# Fitting a helical minibinder to a SAF domain

The site on this SAF domain protein from Alteromonadales poses a problem of mixed chemistry. Isoleucines and tyrosines offer nonpolar surface, but they share it with lysines, an aspartate and exposed backbone. A binder has to cover the greasy parts without burying polar groups that lack a partner.

Target sequence: MSEIILINNEDNVLICCSPLKKGQEISIDSVKYKLESDLDIGHKIARKALSKGDKVIKYGVSIGSMLSDTEIGQHVHLHNMKSDYISSHTRQSKVGEA

Starting binder, 81 residues: QSRFKKFVKLRTKLIKKAEKEVKKTSDKKVVKIFKKAKKQLKKLLKNGDESQFDSILKRIKVFASYASEYTGNDELYDIIF

Here is the predicted structure of the unmutated complex.
Amino acid sequence: MSEIILINNEDNVLICCSPLKKGQEISIDSVKYKLESDLDIGHKIARKALSKGDKVIKYGVSIGSMLSDTEIGQHVHLHNMKSDYISSHTRQSKVGEA
Amino acid sequence: QSRFKKFVKLRTKLIKKAEKEVKKTSDKKVVKIFKKAKKQLKKLLKNGDESQFDSILKRIKVFASYASEYTGNDELYDIIF
Repeated sequence: MSEIILINNEDNVLICCSPLKKGQEISIDSVKYKLESDLDIGHKIARKALSKGDKVIKYGVSIGSMLSDTEIGQHVHLHNMKSDYISSHTRQSKVGEA
Repeated sequence: QSRFKKFVKLRTKLIKKAEKEVKKTSDKKVVKIFKKAKKQLKKLLKNGDESQFDSILKRIKVFASYASEYTGNDELYDIIF
């Protein structure tokens, strides 16, 4: 059973289907890599080297962009990417009414 | 097809995780709204197939937005969607 999934062939991230451990070997396009941190289910792993400003592609569409360079096999999350998600807490005009 | 099945299984697990976080808010009205959205999404996941992928993604995106809004934790959106 695969512990990571490529959802769309155009994606530059892979998704954890189960909890993974720091130091655990994973295979990305037939090349082995060791995880640098524990990753829980649903987290993203770089499928290839990503540069600052690169779009993060999931489901074949952009979901955000990189804030720093990242190597293959490294964790991609809000510490090194910005999401295209805009919460209602970011839109002050609506939240300002009590 | 097996990729779609793994996708569905993954989303089912993430829905459960999100519900646990929302329940910690203790707002019964919010929890009720969230449970309704969860029920609709699970029905679509159970009965759907790969041809409905875009519709399912839209429902997951809405669900992820609810989880982040109700908990105040934007990281939930990034994980769920």

Every structure and binding outcome here is computed, not measured. Each mutant is compared with the reference, the best design so far. Residues belong to the binder unless identified as the target's.

## S65Y/F81D

Is S65Y/F81D harmful or helpful to the complex?

Prediction: Harmful. In the reference, Ser65 in helix 3 only grazes target Tyr85. The terminal Phe81 rests against target Tyr59, and its backbone hydrogen-bonds to target Lys58 and Tyr59. The mutant has no reliable placement, so its contacts are unknown, but trading that ring for a charge is a plausible cost.

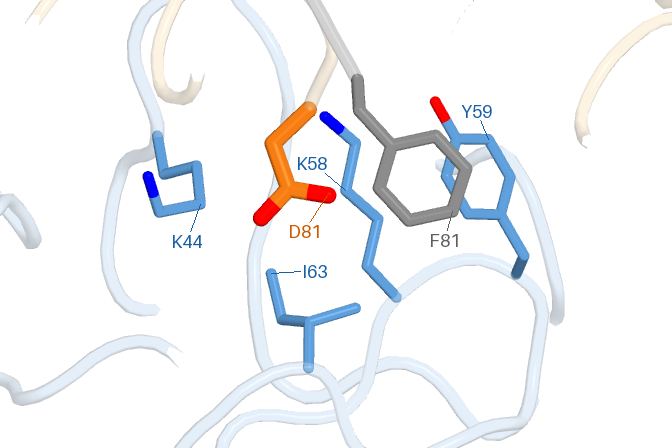
F81D laid onto the reference pose near target Lys58, Tyr59 and Ile63, with the old side chain gray, the new one orange and target residues blue. The close-ups each come from a single predicted structure, whose polar contacts are dashed; only those that persist from model to model count as bonds in the text.

## Q1S/V62K/F81D

What is the net effect of Q1S/V62K/F81D on binding?

Prediction: A net loss. Neither Gln1 nor Val62 holds a steady contact with the target. The mutant finds no dependable pose, and suspicion falls on F81D, the only replacement that removes an interface side chain.

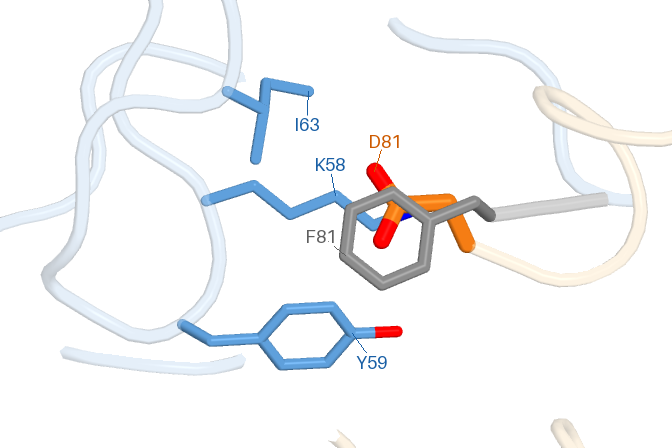
F81D beside target Lys58, Tyr59 and Ile63.

## L10F/R11D/F53L

What's L10F/R11D/F53L likely to do to binding?

Prediction: Likely diminish it. In helix 1, Leu10 nestles against target Ile15 and Ile41, while Arg11 hydrogen-bonds to target Tyr59. Phe53 merely brushes target Ile7 and Tyr59. Aspartate would remove the like-charge pairing of Arg11 with target Lys58, yet the mutant docks unconvincingly. Crowding at 10 or a lost bond at 11 could explain it.

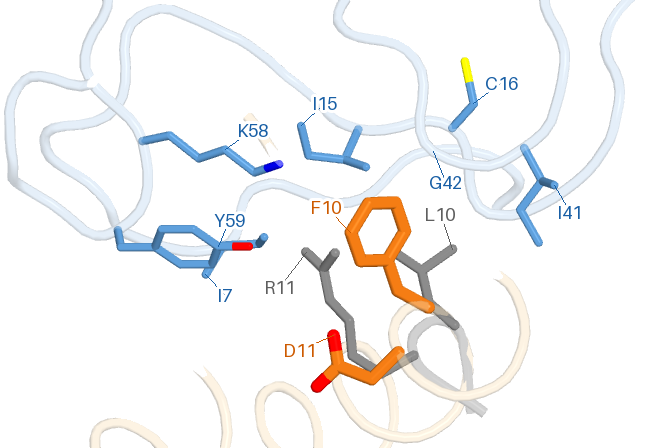
L10F and R11D laid onto the reference pose near target Ile15, Ile41, Lys58 and Tyr59.

## E69I/Y77L/I79A

Does E69I/Y77L/I79A sacrifice binding strength?

Prediction: Yes, strength is sacrificed. Glu69 hydrogen-bonds to target Ser88. In helix 4, Tyr77 leans on target Tyr85, and Ile79 covers target Gly42 and His43. The mutant's pose is uncertain, perhaps because it gives up a polar group and shrinks two packing side chains at once.

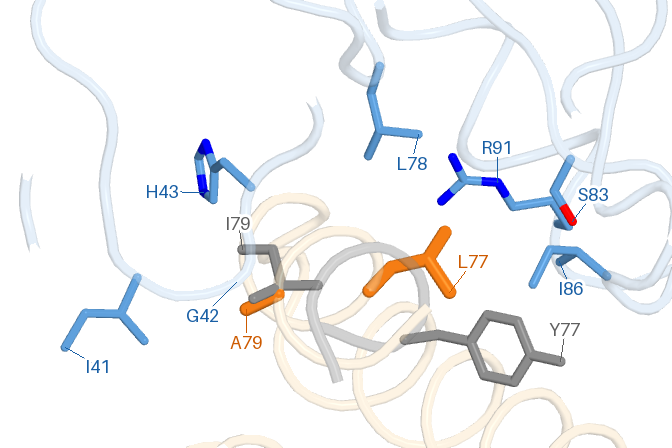
I79A and Y77L near target Gly42, His43, Leu78 and Ile86.

## R3N/L57Y

If R3N/L57Y were built, would it outbind the reference?

Prediction: Probably not; it would fall short. Arg3 lies along target Ile7 and hydrogen-bonds to target Asn9 and the backbone of target Leu6. Leu57 meets target Tyr59. No clear binding mode emerges: asparagine may lack arginine's reach, or tyrosine may be too bulky at 57.

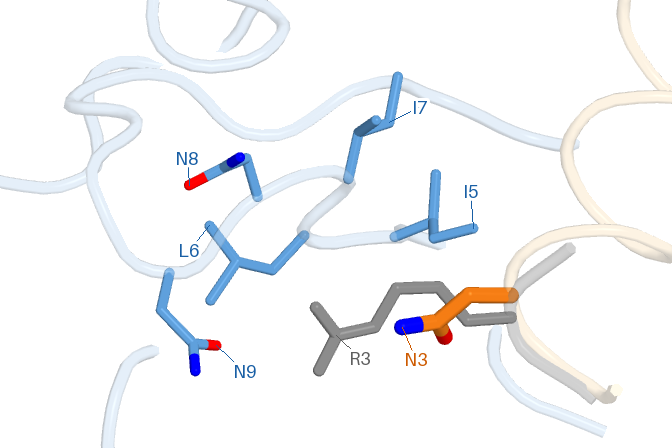
R3N laid onto the reference pose near target Leu6, Ile7 and Asn9.

## V62K/S65Y/D74P

Does V62K/S65Y/D74P help or harm the complex?

Prediction: It helps. Tyr65 packs against target Tyr85, which serine hardly reached, and Pro74 keeps the contact that Asp74 made with that ring. Position 62 still has no steady partner, while Glu69 gains a hydrogen bond to target Ser87. Fuller nonpolar cover for the ring is a reasonable explanation, though no replacement is isolated.

All three carry forward. Since S65Y and V62K each appeared earlier alongside F81D, the case against that aspartate grows.

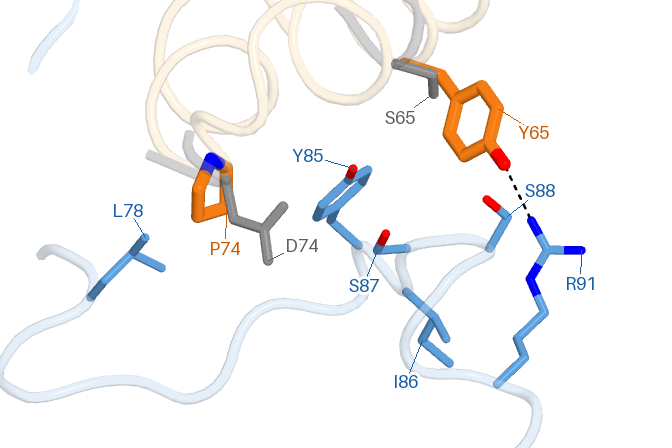
D74P and S65Y around target Tyr85, Ser87 and Ser88.

## K13V/E69A/F81N

How does binding change overall with K13V/E69A/F81N?

Prediction: A large net loss. Lys13 lies against target Ile41, and Glu69 now hydrogen-bonds to target Tyr85, Ser87 and Ser88. Alanine cannot supply those side-chain bonds, and asparagine offers target Tyr59 no ring. With the mutant's placement unresolved, the blame cannot be divided.

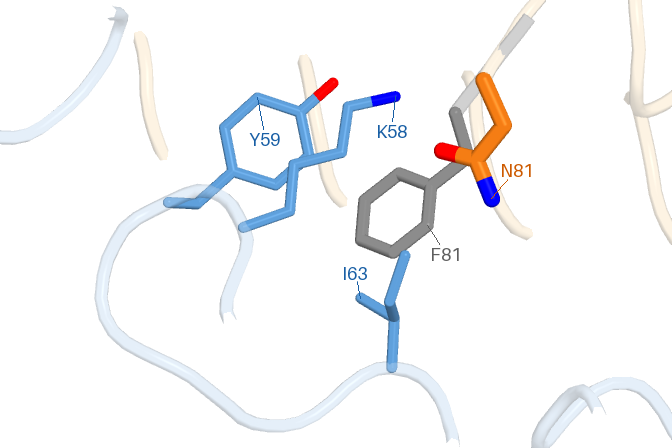
F81N laid onto the reference pose near target Lys58, Tyr59 and Ile63.

## Y65I/E75T/F81L

What is Y65I/E75T/F81L likely to do to binding?

Prediction: Likely diminish it sharply. Tyr65 and Phe81 each meet a target tyrosine, and Glu75 rests on target His77 and Leu78. Both rings give way to nonpolar side chains, yet no trustworthy pose results. Greasiness alone may not replace a flat aromatic face, although the shorter Thr75 could also be responsible.

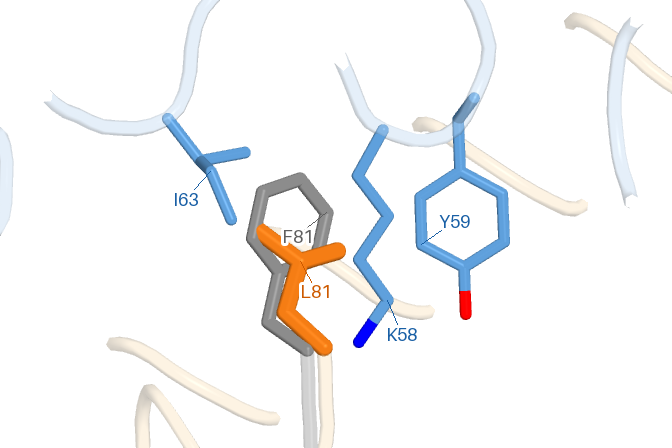
F81L beside target Lys58, Tyr59 and Ile63.

## L14F/L57Y/F81N

Does L14F/L57Y/F81N give up binding strength?

Prediction: Yes, a great deal. Leu14 fits against target Ile41 and Gly42, while Leu57 and Phe81 both touch target Tyr59. The mutant cannot be placed with confidence. Glycine lets a neighbor come close to the backbone, so a rigid ring at 14 may not fit, and both partners of target Tyr59 change too.

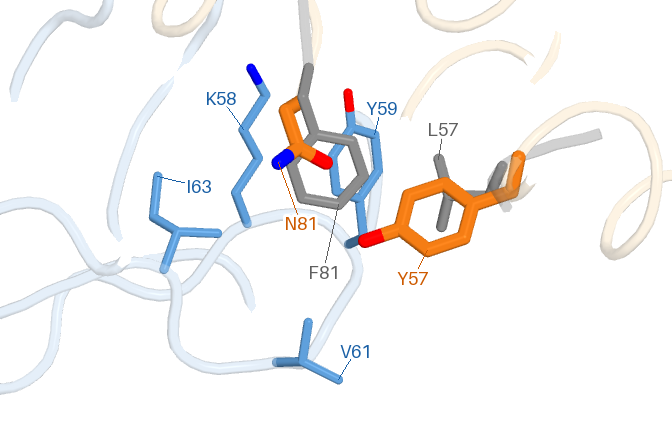
F81N and L57Y laid onto the reference pose near target Lys58, Tyr59, Val61 and Ile63.

## F7L/K13I/S68K

Would F7L/K13I/S68K, once built, beat the reference at binding?

Prediction: Probably not; it would bind less well. Phe7 spans target Ile7 and Tyr59, Lys13 touches target Ile41, and Ser68 sits against target Tyr85. The docking becomes unreliable. Leucine may bridge less surface than phenylalanine, and lysine may crowd a spot that suits serine.

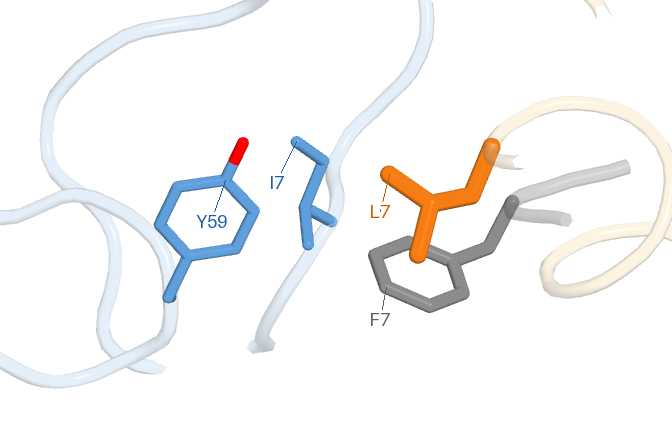
F7L near target Ile7 and Tyr59.

## K61R/F81D

Is K61R/F81D helpful or harmful to the complex?

Prediction: Very harmful. Lys61 has no steady target contact, and arginine preserves its charge. The mutant lacks a credible pose, so losing the Phe81 ring from target Tyr59 is again the likelier cause.

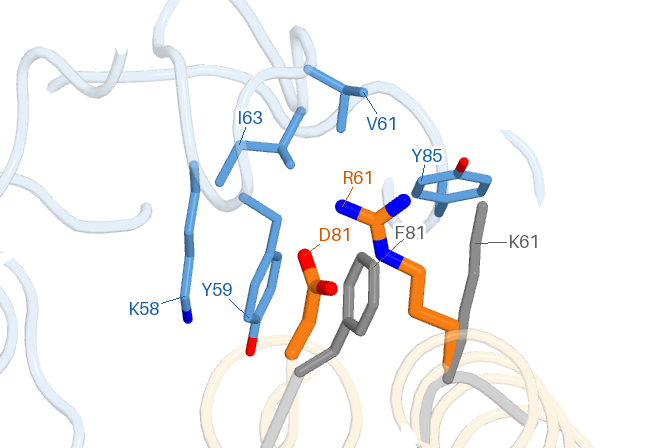
F81D and K61R near target Lys58, Tyr59, Ile63 and Tyr85.

## L10N/L14F/Y65R

What net effect does L10N/L14F/Y65R have on binding?

Prediction: A heavy net loss. Leu10 and Leu14, a helical turn apart, together cover target Ile15, Ile41 and Gly42. The mutant puts a polar amide and a larger ring on that patch, and swaps the tyrosine facing target Tyr85 for a charge. Any of these could explain why it settles on no clear pose.

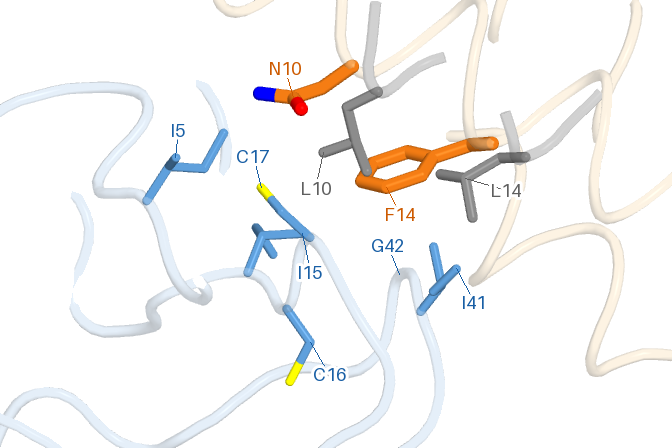
L10N and L14F near target Ile15, Ile41 and Gly42.

## K35E/L57V/K61R

What's K35E/L57V/K61R likely to do to binding?

Prediction: Likely enhance it greatly. Val57 touches target Tyr59 as leucine did, and positions 35 (in helix 2) and 61 have no steady target contact before or after. Elsewhere, Lys6 gains packing on target Ser2 and hydrogen bonds to the backbone of target Ser2 and Ile4, while Glu69 loses its bonds to target Ser87 and Ser88.

The smaller valine might let the binder sit differently, but these contacts do not clearly explain so large a gain. All three replacements join the reference.

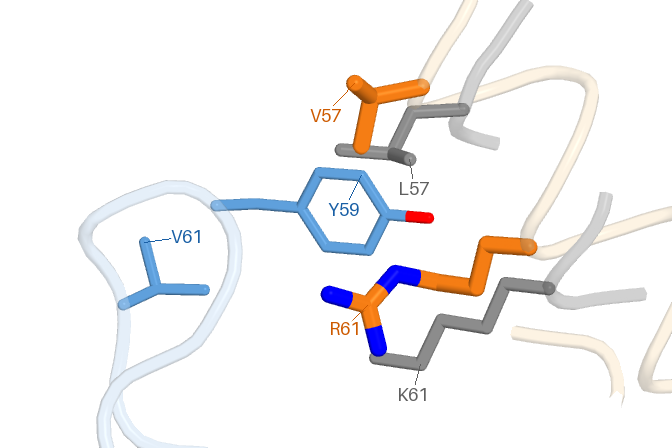
L57V and K61R near target Tyr59 and Val61.

## K9Q/E69R/E75I

Does K9Q/E69R/E75I cost binding strength?

Prediction: Yes, severely. Lys9 has no steady partner and Glu69 now only skims target Tyr85, but Glu75 hydrogen-bonds to target His77 and packs against it and target Leu78. Isoleucine cannot make that side-chain bond. The mutant's position is uncertain, and the removal of two negative charges may also contribute.

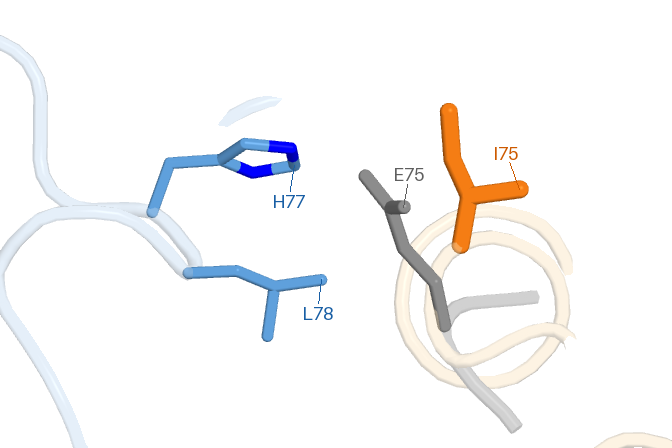
E75I beside target His77 and Leu78.

## K6R/F53M

Assuming K6R/F53M were built, would it bind better than the reference?

Prediction: Most likely, yes. Arg6 keeps lysine's hydrogen bonds to the backbone of target Ser2 and Ile4 and its packing on target Ser2 and Ile5. It drops a further bond to target Ser2 and a contact with target Cys17. Met53 gives up phenylalanine's contacts with target Ile7 and Tyr59, while Asp78 gains packing on target Leu78.

Arginine is well suited to bonding with backbone carbonyls, but the contacts leave the gain largely unexplained. Both replacements are kept.

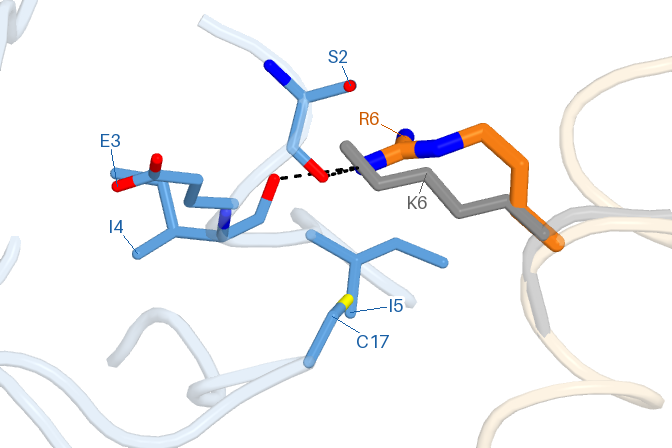
K6R near target Ser2, Ile4, Ile5 and Cys17.

## I79M/F81D

Is I79M/F81D good or bad for the complex?

Prediction: Very bad. Met79 only brushes target Ile41 and Gly42, whereas isoleucine packed on target Gly42 and His43. Asp81 keeps the backbone hydrogen bonds but loses the ring's packing on target Tyr59 and Ile63. Lys13 also loses its bond to the backbone of target Cys17. New hydrogen bonds from Arg3 and Glu75 apparently cannot make up for the missing packing.

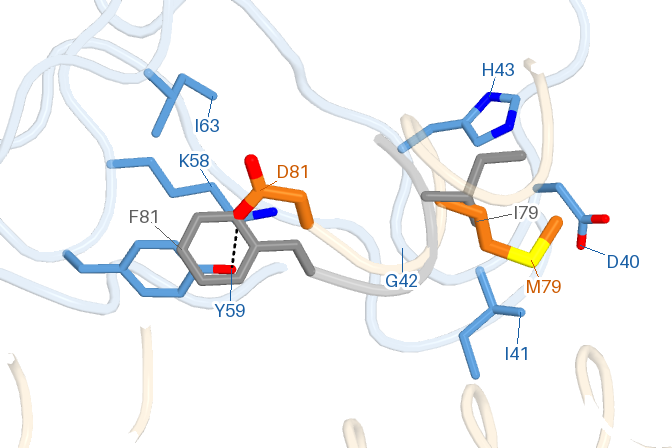
F81D and I79M near target Gly42, His43, Tyr59 and Ile63.

## R11Y/T25K/F81D

On balance, how does R11Y/T25K/F81D affect binding?

Prediction: A net loss. Tyr11 replaces a like-charge pairing with a hydrogen bond to target Lys58, but gives up arginine's bond to target Tyr59. Position 25 stays clear of the target. Asp81 hydrogen-bonds to target Lys58 and Tyr59 and touches target Ile63, yet no longer packs on the tyrosine. That loss may outweigh the new contacts of Glu75 with target His77 and Tyr77 with target Ile86.

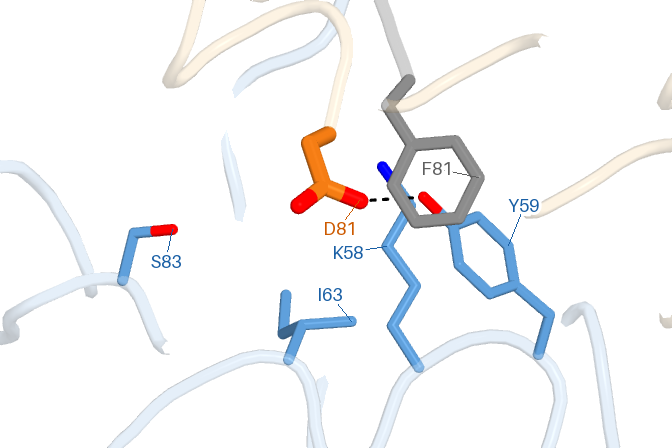
F81D near target Lys58, Tyr59, Ile63 and Ser83.

## L14F/E69Q/I79E

What is the likely effect of L14F/E69Q/I79E on binding?

Prediction: A steep decline. Leu14 and Ile79 both pack on target Gly42, and Glu69 hydrogen-bonds to target Tyr85. Glutamine could in principle keep that bond, so extra bulk and a new charge beside the glycine are likelier reasons that no firm pose appears.

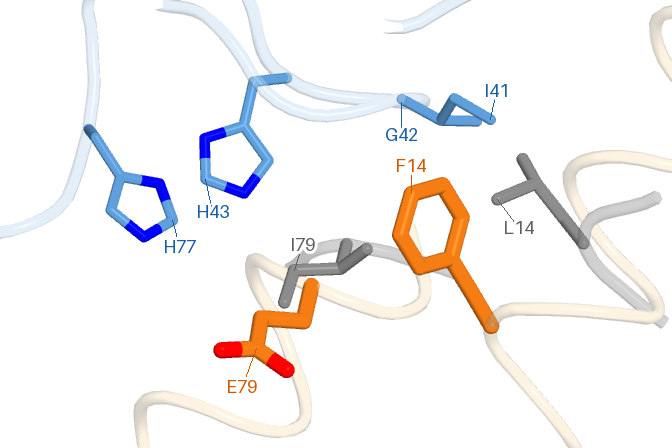
L14F and I79E around target Ile41, Gly42 and His43.

## What this target wants

The best design is the K6R/F53M mutant, which carries K6R/K35E/F53M/L57V/K61R/V62K/S65Y/D74P relative to the start. It has a confidently modelled interface and is predicted to bind far better than the starting binder.

Final sequence: QSRFKRFVKLRTKLIKKAEKEVKKTSDKKVVKIFEKAKKQLKKLLKNGDESQMDSIVKRIRKFAYYASEYTGNPELYDIIF

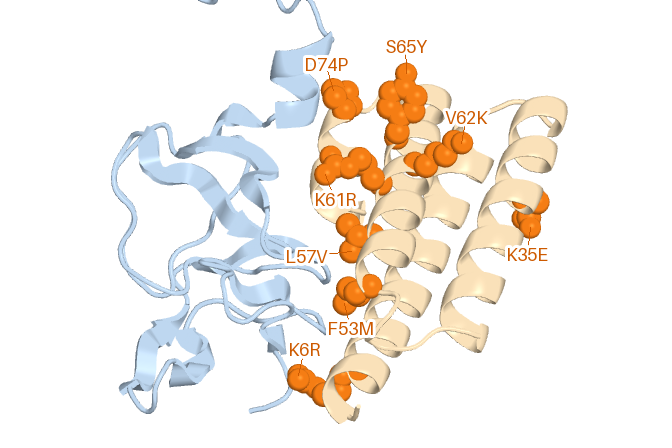
The final complex, with the target pale blue, the binder pale orange and side chains that differ from the start as orange spheres.

Because replacements came in groups, preferences at single positions are inferences. The predictions favor aliphatic cover for target Ile15, Ile41, Gly42 and His43, supplied by Leu10, Leu14 and Ile79. Around target Tyr59 they favor rings at 7 and 81 with a compact valine at 57. At target Tyr85 they favor tyrosines at 65 and 77, with Ser68 and Glu69 providing hydrogen bonds.

Long polar side chains complete the modelled interface. Arg3, Arg6 and Lys13 reach the target's backbone, Arg11 bonds to target Tyr59, and Lys17 forms a salt bridge with target Asp40. Glu75 and Asp78 lie against target Leu78.

Above all, the predictions argue against replacing Phe81: every mutant with aspartate, asparagine or leucine there falls behind. They also disfavor phenylalanine at 10 or 14, tyrosine at 57, and polar side chains at 10 or 79.